# A 65-residue minibinder against a Streptomycetaceae transcriptional regulator

The binder covered a largely hydrophobic surface where helices of the target meet a strand and its adjoining loops, with charged side chains around the rim. The target was a transcriptional regulator from Streptomycetaceae, possibly a single domain of it.

Target sequence: MEARLKYLTNSPAGYQAMERAGISVTPRTLFAWLAGDRDPNKANRSRIDAAYRDIRRRNIAKSLKKRLANNGRGTRVEVHPLDQGRVPNQNQRALNVRRINIRPGQWGHLVDAWARGDIAEMDAIWEGIAEDAIGSDWGAYVMVAGVGFGA

Starting binder sequence: MTLDEFRELVTIYREQGLTAEQAGMKVIEENRDKLTPHQAAVYMIALFLDVLFDERNEENEEGNQ

Backbone model:
Amino acid sequence: MEARLKYLTNSPAGYQAMERAGISVTPRTLFAWLAGDRDPNKANRSRIDAAYRDIRRRNIAKSLKKRLANNGRGTRVEVHPLDQGRVPNQNQRALNVRRINIRPGQWGHLVDAWARGDIAEMDAIWEGIAEDAIGSDWGAYVMVAGVGFGA
Amino acid sequence: MTLDEFRELVTIYREQGLTAEQAGMKVIEENRDKLTPHQAAVYMIALFLDVLFDERNEENEEGNQ
């Protein structure tokens, strides 16, 4: 607990993560926690843990972007089509699993949104990637699997 | 269904021995009425990033401890 709290209080970004997690205590209380003079209650321990995971995710994001950039080549994903068995025969399509390449910049945006927990932004970014890579049929594709199948 | 609910169900299946990918796909198949196709794709991407994060996070904690 103290080590995570020290990590969080070492930077402005850490304090912002504590605020996002809902930690609202006086500076006196915070210093007492850091000194080990008082322990946070159960609710604040959970908030400290949430803030720590939040800032760790953000700090690791750089490493993830580098991995997914794959020396400028990007990283491919597999997208899987909708189950056609529920579509009327006249509307059914012979769709295959597609391998699409997500470019380093696109991965960067996805990782940043993921790190912030911004699902709406991830949704918007993915929509743009899918439309660009798959075209008019992208709405038939429901799953992403097999990430990292080579770049 | 929320991303946190998805993650909780995925964890249950991973504890049963499924890979992250298998668990994610199984949760989506069992809960199709609670997810749009678009949400399913986004949740699988988030799961992939969660897995990569866990691998990197474990490495960093060991390397500095």
């Amino acid at each position: 607990m103290e080590a995570r709290l020290k990590y969080l209080t070492n930077s402005p970004a850490g304090y912002q993560a504590m605020e996002r997690a809902g930690i609202s205590v006086t500076p006196r209380t915070l210093f007492a926690w850091l000194a080990g003079d008082r322990d946070p209650n159960k609710a604040n321990r959970s908030r400290i843990d949430a803030a720590y995971r939040d800032i760790r995710r953000r700090n690791i994001a750089k490493s993830l972007k580098k991995r997914l950039a794959n020396n400028g080549r990007g990283t491919r994903v597999e997208v899987h089509p909708l189950d056609q068995g529920r579509v009327p025969n006249q509307n059914q399509r012979a769709l295959n699993v597609r391998r699409i390449n997500i470019r380093p910049g696109q991965w960067g945006h996805l990782v940043d949104a993921w790190a912030r927990g911004d699902i709406a932004e991830m949704d918007a970014i993915w929509e743009g990637i899918a439309e660009d890579a798959i075209g008019s049929d992208w709405g038939a594709y429901v799953m992403v699997a097999g990430v990292g199948f080579g770049a | 269904m929320t991303l946190d609910e998805f993650r909780e169900l995925v964890t249950i299946y991973r504890e049963q021995g499924l890979t992250a990918e298998q668990a994610g796909m199984k949760v989506i198949e069992e809960n199709r009425d609670k997810l749009t196709p678009h949400q399913a794709a986004v949740y699988m991407i988030a799961l992939f990033l969660d897995v990569l994060f866990d691998e990197r996070n474990e490495e960093n904690e060991e390397g500095n401890q």

All structures and binding outcomes here were predicted by computer, and none was measured. In each round a script changed the incumbent, the best design so far, and the variant was compared with it.

## Helix 3 and the hydrophobic groove

Round 1 put leucine in place of Glu21 and tyrosine in place of Arg56 in the binder, and predicted binding held. Leu21, in helix 2, gave up a hydrogen bond to the backbone of target Gly146. Tyr56, in helix 3, still touched target Ile60 and Ser63 while removing a positive charge near target Arg67. The effects may have cancelled, and neither change was kept.

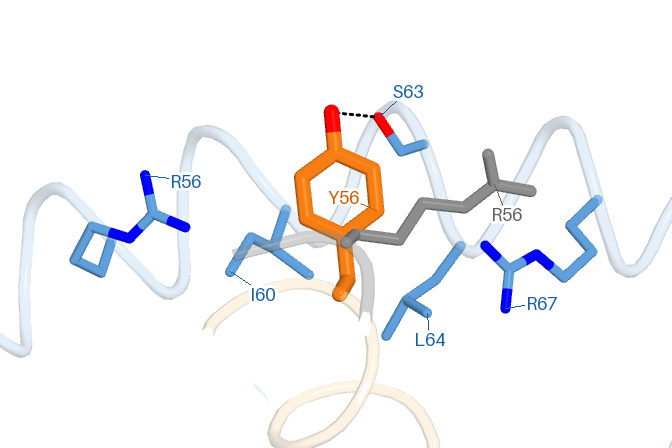
Tyrosine (orange) in place of Arg56 (gray), with target residues (blue) including Ile60, Ser63 and Arg67. Dashes in these pictures mark polar contacts in a single prediction; the discussion ignores those that don't recur across predictions.

After round 2 introduced tyrosine in place of Phe48, methionine in place of Phe53 and proline in place of Gly63, the binder showed a predicted gain in affinity. Tyr48 stayed against target Leu68 and Trp107 and exchanged Val147 for Phe149. Met53 kept its predecessor's neighbours, including target Ile60 and Trp114, and Pro63 made no steady contact. The contacts singled out no cause, and all three changes were carried forward.

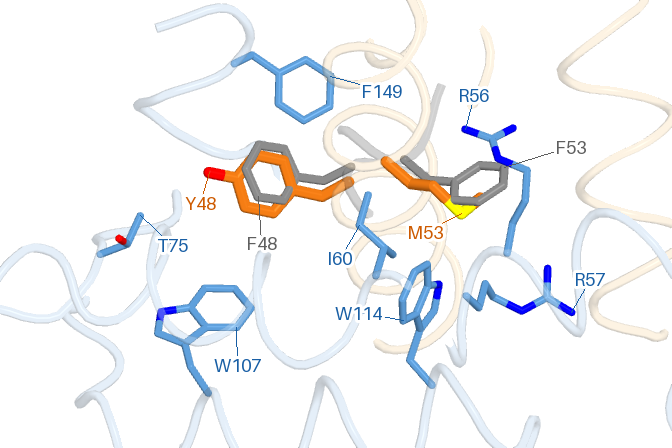
Methionine in place of Phe53 and tyrosine in place of Phe48, with target Ile60, Trp107, Trp114 and Phe149.

The round 3 variant, with leucine in place of Arg7, methionine in place of Ile45 and proline in place of Met53, was predicted to bind about as well as the incumbent. Leu7, in helix 1, removed a like charge near target Arg57 and touched Arg53. Met45 kept target Trp126 but traded Met122 and Val144 for Trp107 and Leu110, while Pro53 retained only Ile60. Gains and losses apparently balanced, and the incumbent stayed.

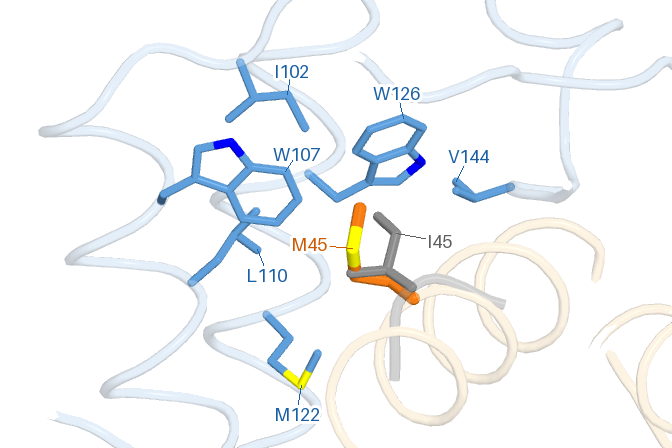
Methionine in place of Ile45, with target Trp107, Leu110, Met122 and Trp126.

With threonine in place of Met25, asparagine in place of His38 and isoleucine in place of Leu49 in round 4, modelled binding held. Thr25 lost target His80 and Met143, but Asn38 preserved hydrogen bonding to Asp123. Ile49 met the same Trp107, Val111 and Trp114 as leucine, as might be expected of an isomer. Nothing was retained.

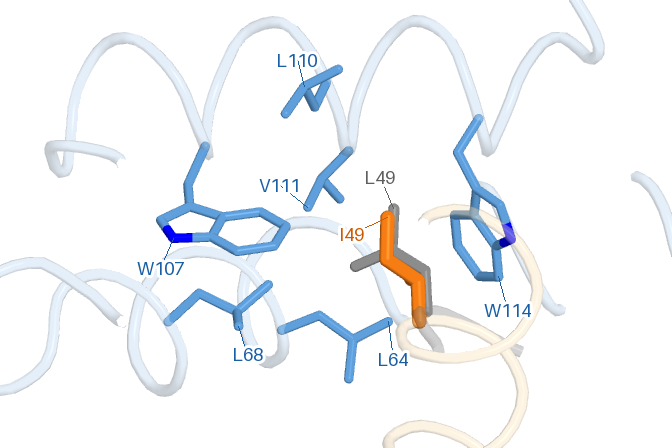
Isoleucine in place of Leu49, with target Trp107, Val111 and Trp114.

Round 5 brought phenylalanine in place of Leu49, tyrosine in place of Arg56 and glycine in place of Glu61, and computed affinity rose. Phe49 kept leucine's partners and added target Leu64, Leu68, Leu110 and Met122, suggesting that the ring filled the groove more completely. Gly61 made a backbone hydrogen bond to target Arg56, and binder Tyr56 rested on target Ile60 and Ser63. Helix 2 also gained hydrogen bonds to the target's C-terminus. The three changes shared the credit and entered the incumbent.

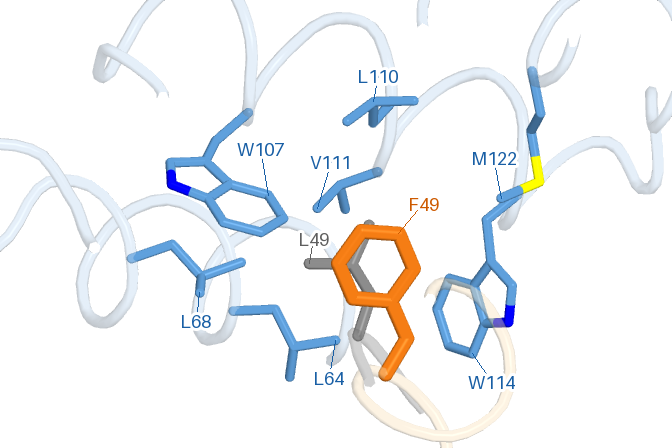
Phenylalanine in place of Leu49, with target Leu64, Leu68, Trp107, Leu110, Trp114 and Met122.

Given phenylalanine in place of Tyr48 and glutamate in place of Tyr56, the round 6 variant was predicted to bind more weakly. Phe48 kept target Leu68 but lost Trp107 and Phe149. Glu56 formed a salt bridge with target Arg67 but left Ile60 and Ser63, and the pose shifted. An exposed ion pair was probably poor compensation for lost packing, and both changes were dropped.

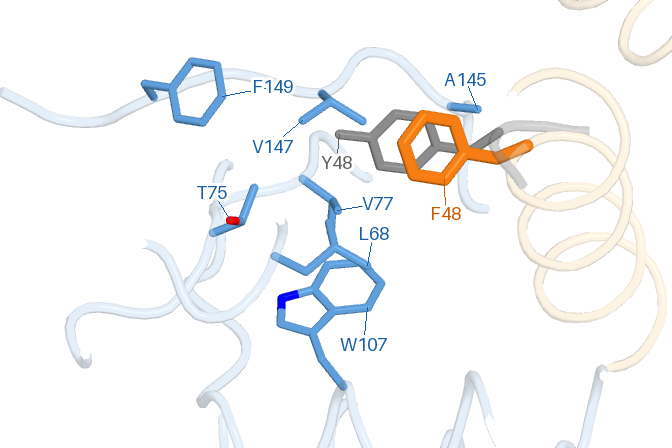
Phenylalanine in place of Tyr48, with target Leu68, Trp107 and Phe149.

## The start of helix 3 and neighbouring surfaces

Round 7 placed histidine in place of Arg32, valine in place of Ala41 and glycine in place of Glu55, and predicted binding worsened. His32 settled against target Leu82, and Val41 added Val144 to its contact with Trp126. Gly55, however, forfeited the salt bridge to target Arg67, and both glycine and valine favor helices less than the residues they replaced. The variant was discarded.

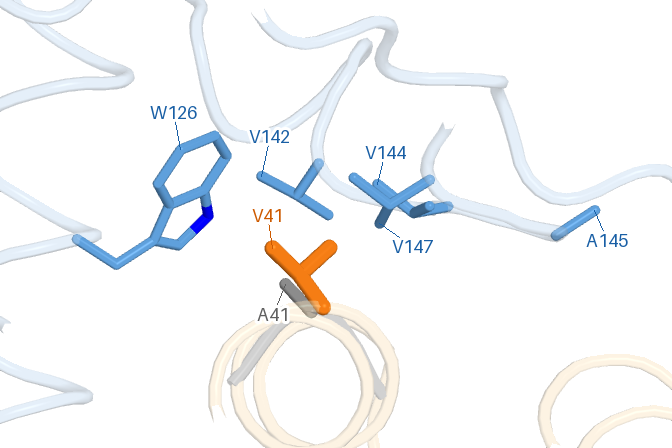
Valine in place of Ala41, with target Trp126, Val142 and Val144.

After round 8 supplied lysine in place of Arg7, glycine in place of Ala20 and glutamine in place of Met44, the binder showed a computed loss in affinity. Lys7 made no steady contact, and Gly20 lost both target Phe149 and a backbone hydrogen bond with Ala151. The polar Gln44 moved from target Val147 and Phe149 to Met143 and Val144. Reduced nonpolar cover of Phe149 was a plausible cause, and the incumbent stood.

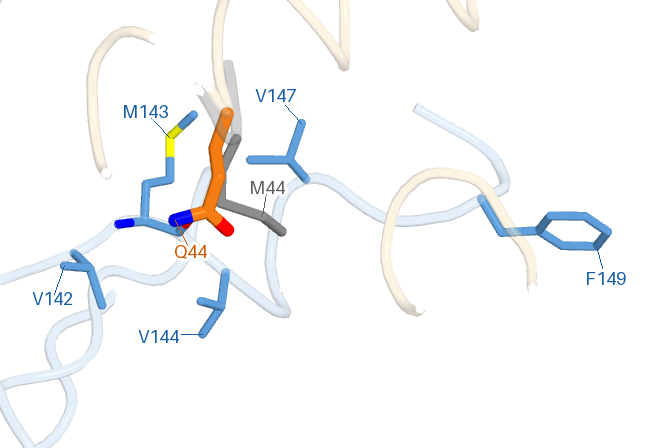
Glutamine in place of Met44, with target Met143, Val144, Val147 and Phe149.

The round 9 variant carried tryptophan in place of Pro37, asparagine in place of Val42 and tryptophan in place of Ala46, and was predicted to bind far more weakly. Trp37 exchanged target Met143 for Trp138, Asn42 set a polar amide against Met122, and Trp46 pressed on Trp114, Gly117, Ile119 and Met122. Two bulky rings may have crowded a face suited to small residues. None was kept.

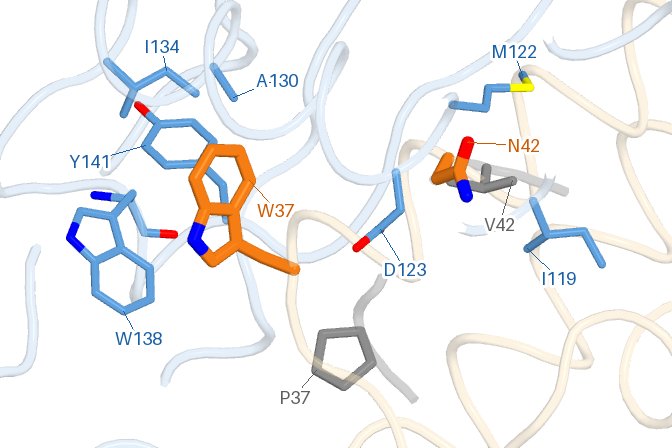
Tryptophan in place of Pro37 and asparagine in place of Val42, with target Met122, Asp123 and Trp138.

With isoleucine in place of Ala41, tyrosine in place of Phe49 and proline in place of Leu52 in round 10, predicted binding worsened sharply. The variant could not be placed reliably, so its contacts were unknown. Proline could have broken helix 3 where leucine had met target Leu64, Arg67 and Leu68. Tyrosine could have buried an unpaired hydroxyl in the groove, and isoleucine could have crowded target Trp126. All were rejected.

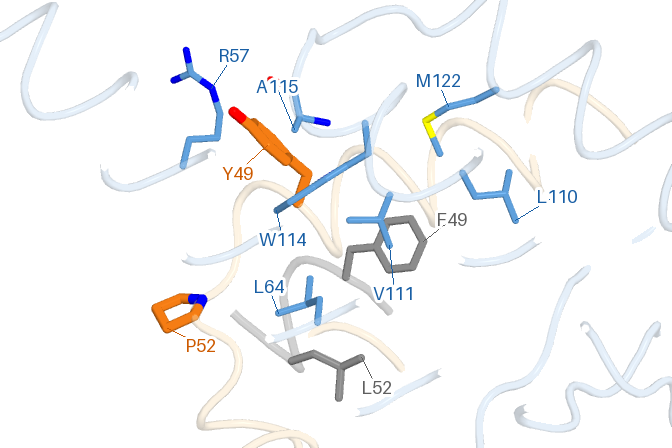
Tyrosine in place of Phe49 and proline in place of Leu52, laid onto the incumbent's pose, with target Leu64, Val111 and Trp114.

Round 11 paired tryptophan in place of Pro37 with arginine in place of Val42, and modelled affinity fell steeply. Trp37 spread over a patch including target Trp126, Trp138 and Tyr141, and Arg42 formed a salt bridge with Asp123. Yet the pose shifted and helix 2 lost hydrogen bonds to the target's C-terminus, so the new contacts may have come at the expense of overall fit. The pair was dropped.

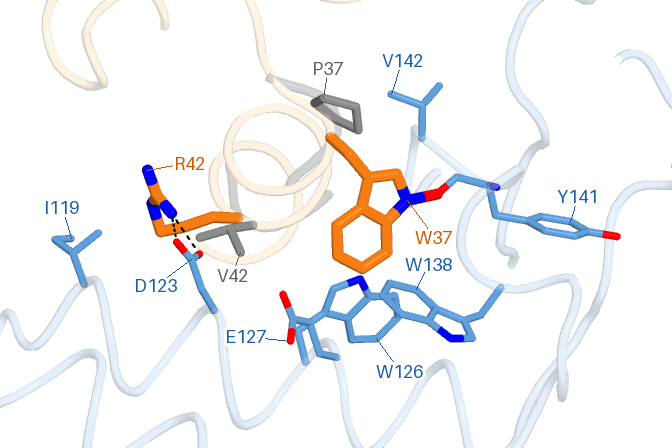
Tryptophan in place of Pro37 and arginine in place of Val42, with target Asp123, Trp126, Trp138 and Tyr141.

Bearing phenylalanine in place of Thr19, phenylalanine in place of Pro37 and tyrosine in place of Glu59, the round 12 variant was expected to bind more weakly than the incumbent. Phe19 lost threonine's contact with target Ala151, Phe37 traded Met143 for Leu82, and Tyr59 found no steady partner. The added rings seemed to bury little, and they were not retained.

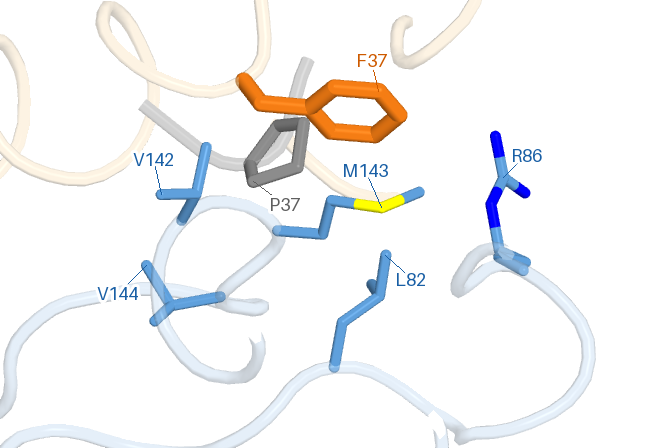
Phenylalanine in place of Pro37, with target Leu82, Val142 and Met143.

Round 13 tried isoleucine in place of Pro37, arginine in place of His38 and aspartate in place of Pro63, and computed binding worsened. Ile37 also left target Met143 for Leu82. Arg38 formed salt bridges with target Asp123 and Glu127, but Asp63 loosened contact with Tyr7 and Tyr52, and the pose moved. Proline suits the first turn of a helix, which may explain why every variant lacking Pro37 fared worse, although that change was never isolated. The incumbent remained.

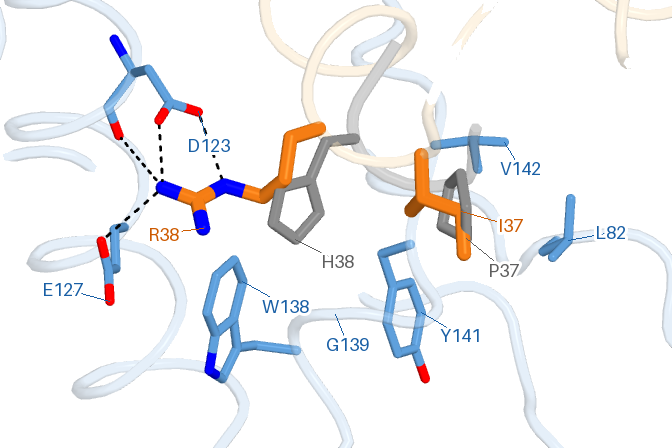
Arginine in place of His38 and isoleucine in place of Pro37, with target Leu82, Asp123 and Glu127.

## The groove's rim and the binder's tail

After round 14 set tryptophan in place of Met25, tyrosine in place of Leu47 and methionine in place of Leu52, predicted affinity was on a par with the incumbent's. Trp25 kept target His80. Tyr47 lost target Phe149, but Met52 reached it while keeping Leu64, Arg67 and Leu68, perhaps compensating. The pose shifted and binder Ala20 lost its hydrogen bond to target Ala151, so that bond appeared dispensable. No change was adopted.

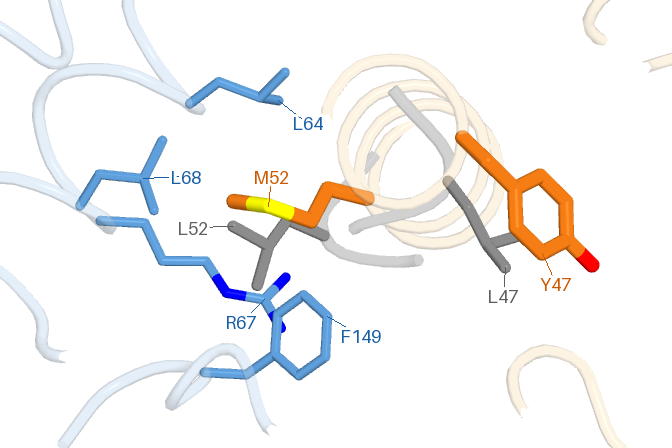
Methionine in place of Leu52 and tyrosine in place of Leu47, with target Leu64, Arg67, Leu68 and Phe149.

The round 15 variant, with leucine in place of Tyr48 and valine in place of Glu59, was modelled as binding more weakly. Leu48 touched target Phe149 but no longer reached Leu68 or Trp107. Position 59 made no steady contact before or after, so the smaller side chain at 48 was the likelier cause. Both changes were dropped.

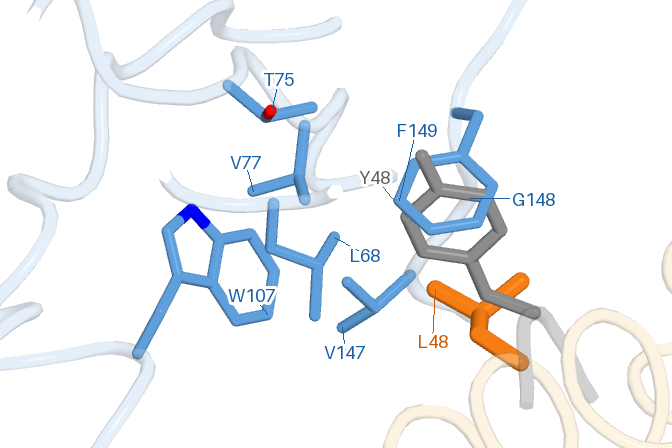
Leucine in place of Tyr48, with target Leu68, Trp107 and Phe149.

With alanine in place of Glu29 and leucine in place of Glu62 in round 16, predicted binding improved greatly. Glu62, in the tail, had only grazed target Arg56, whereas Leu62 lay against both Arg56 and Tyr7, and binder Pro63 gained a backbone hydrogen bond to that arginine. Ala29 made no steady contact, but nearby binder Arg32 now hydrogen-bonded to the backbone of target Val144. Nonpolar anchoring of the tail was a plausible explanation, though the changes were not separated. Both were carried forward.

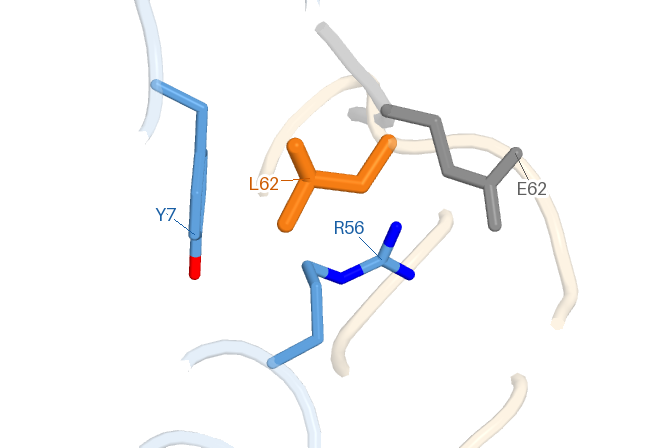
Leucine in place of Glu62, with target Tyr7 and Arg56.

Round 17 introduced glutamine in place of Met25, tryptophan in place of Tyr48 and tryptophan in place of Gln65, and computed affinity declined. Trp48 added target Val77 to tyrosine's partners, and Trp65 extended from target Arg56 to Arg53 and Arg57. Gln25 lost target His80 and Gly146, and helix 2 shed hydrogen bonds to the target's C-terminus. These losses may have outweighed the added packing, and the variant was set aside.

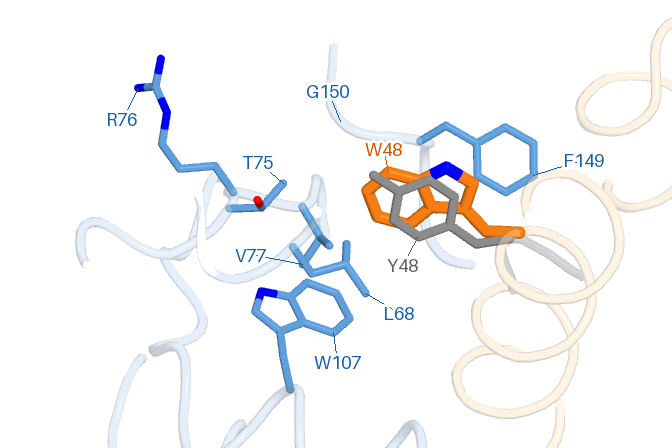
Tryptophan in place of Tyr48, with target Leu68, Val77, Trp107 and Phe149.

Carrying phenylalanine in place of Ile28, tyrosine in place of Ile45 and arginine in place of Glu55, the round 18 variant was predicted to bind more weakly. Phe28 gained target Val142 and Met143, and Tyr45 left Met122 to reach Ile102, Trp107, Leu110 and Val144, possibly burying its hydroxyl. Arg55 hydrogen-bonded to the backbone of target Phe149 but turned the salt bridge with Arg67 into a likely repulsion. The incumbent was retained.

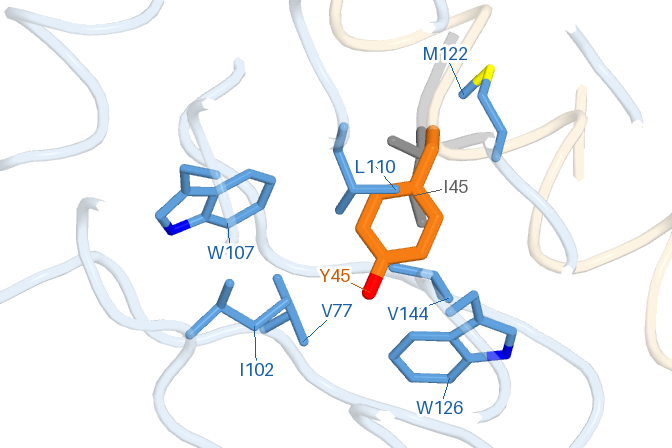
Tyrosine in place of Ile45, with target Ile102, Trp107, Leu110 and Trp126.

## The interface as a whole

The best design came from round 16 and combined the changes of rounds 2, 5 and 16. It had a confidently modelled interface and was predicted to bind far better than the starting design.

Final binder sequence: MTLDEFRELVTIYREQGLTAEQAGMKVIAENRDKLTPHQAAVYMIALYFDVLMDEYNEENGLPNQ

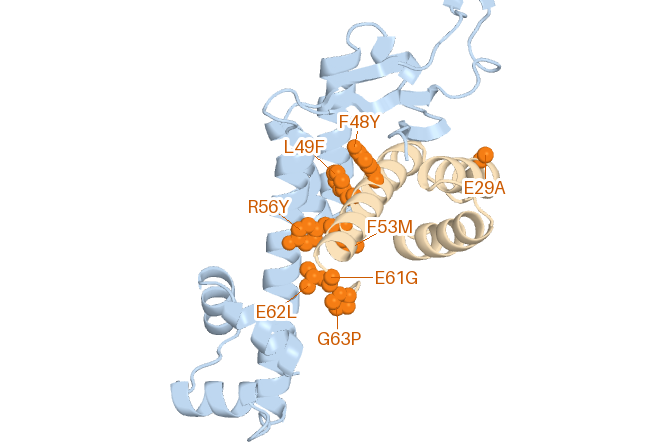
The final complex, with the target in pale blue, the binder in pale orange and side chains that differ from the start as orange spheres.

The predictions favored a binder built around an intact helix 3, though the changes always came in groups and single-position preferences remain inferences. At the center, they favored phenylalanine at binder position 49, in the groove lined by target Leu64, Trp107 and Trp114, and tyrosine at 48, spanning target Leu68, Trp107 and Phe149. Medium-sized nonpolar side chains suited binder positions 44, 45, 52 and 53, while proline at 37 and small residues at 41, 42 and 46 suited the helix's first half.

At the rim, the predictions favored a hydrogen-bonding side chain at binder position 38 for target Asp123, glutamate at 55 for target Arg67 and tyrosine at 56 over target Ile60. Leucine at 62 and proline at 63 suited the patch around target Tyr7 and Arg56. The things to avoid were bulky replacements early in helix 3, proline at 52, an added hydroxyl in the groove, a positive charge at 55, and salt bridges gained at the cost of packing or pose.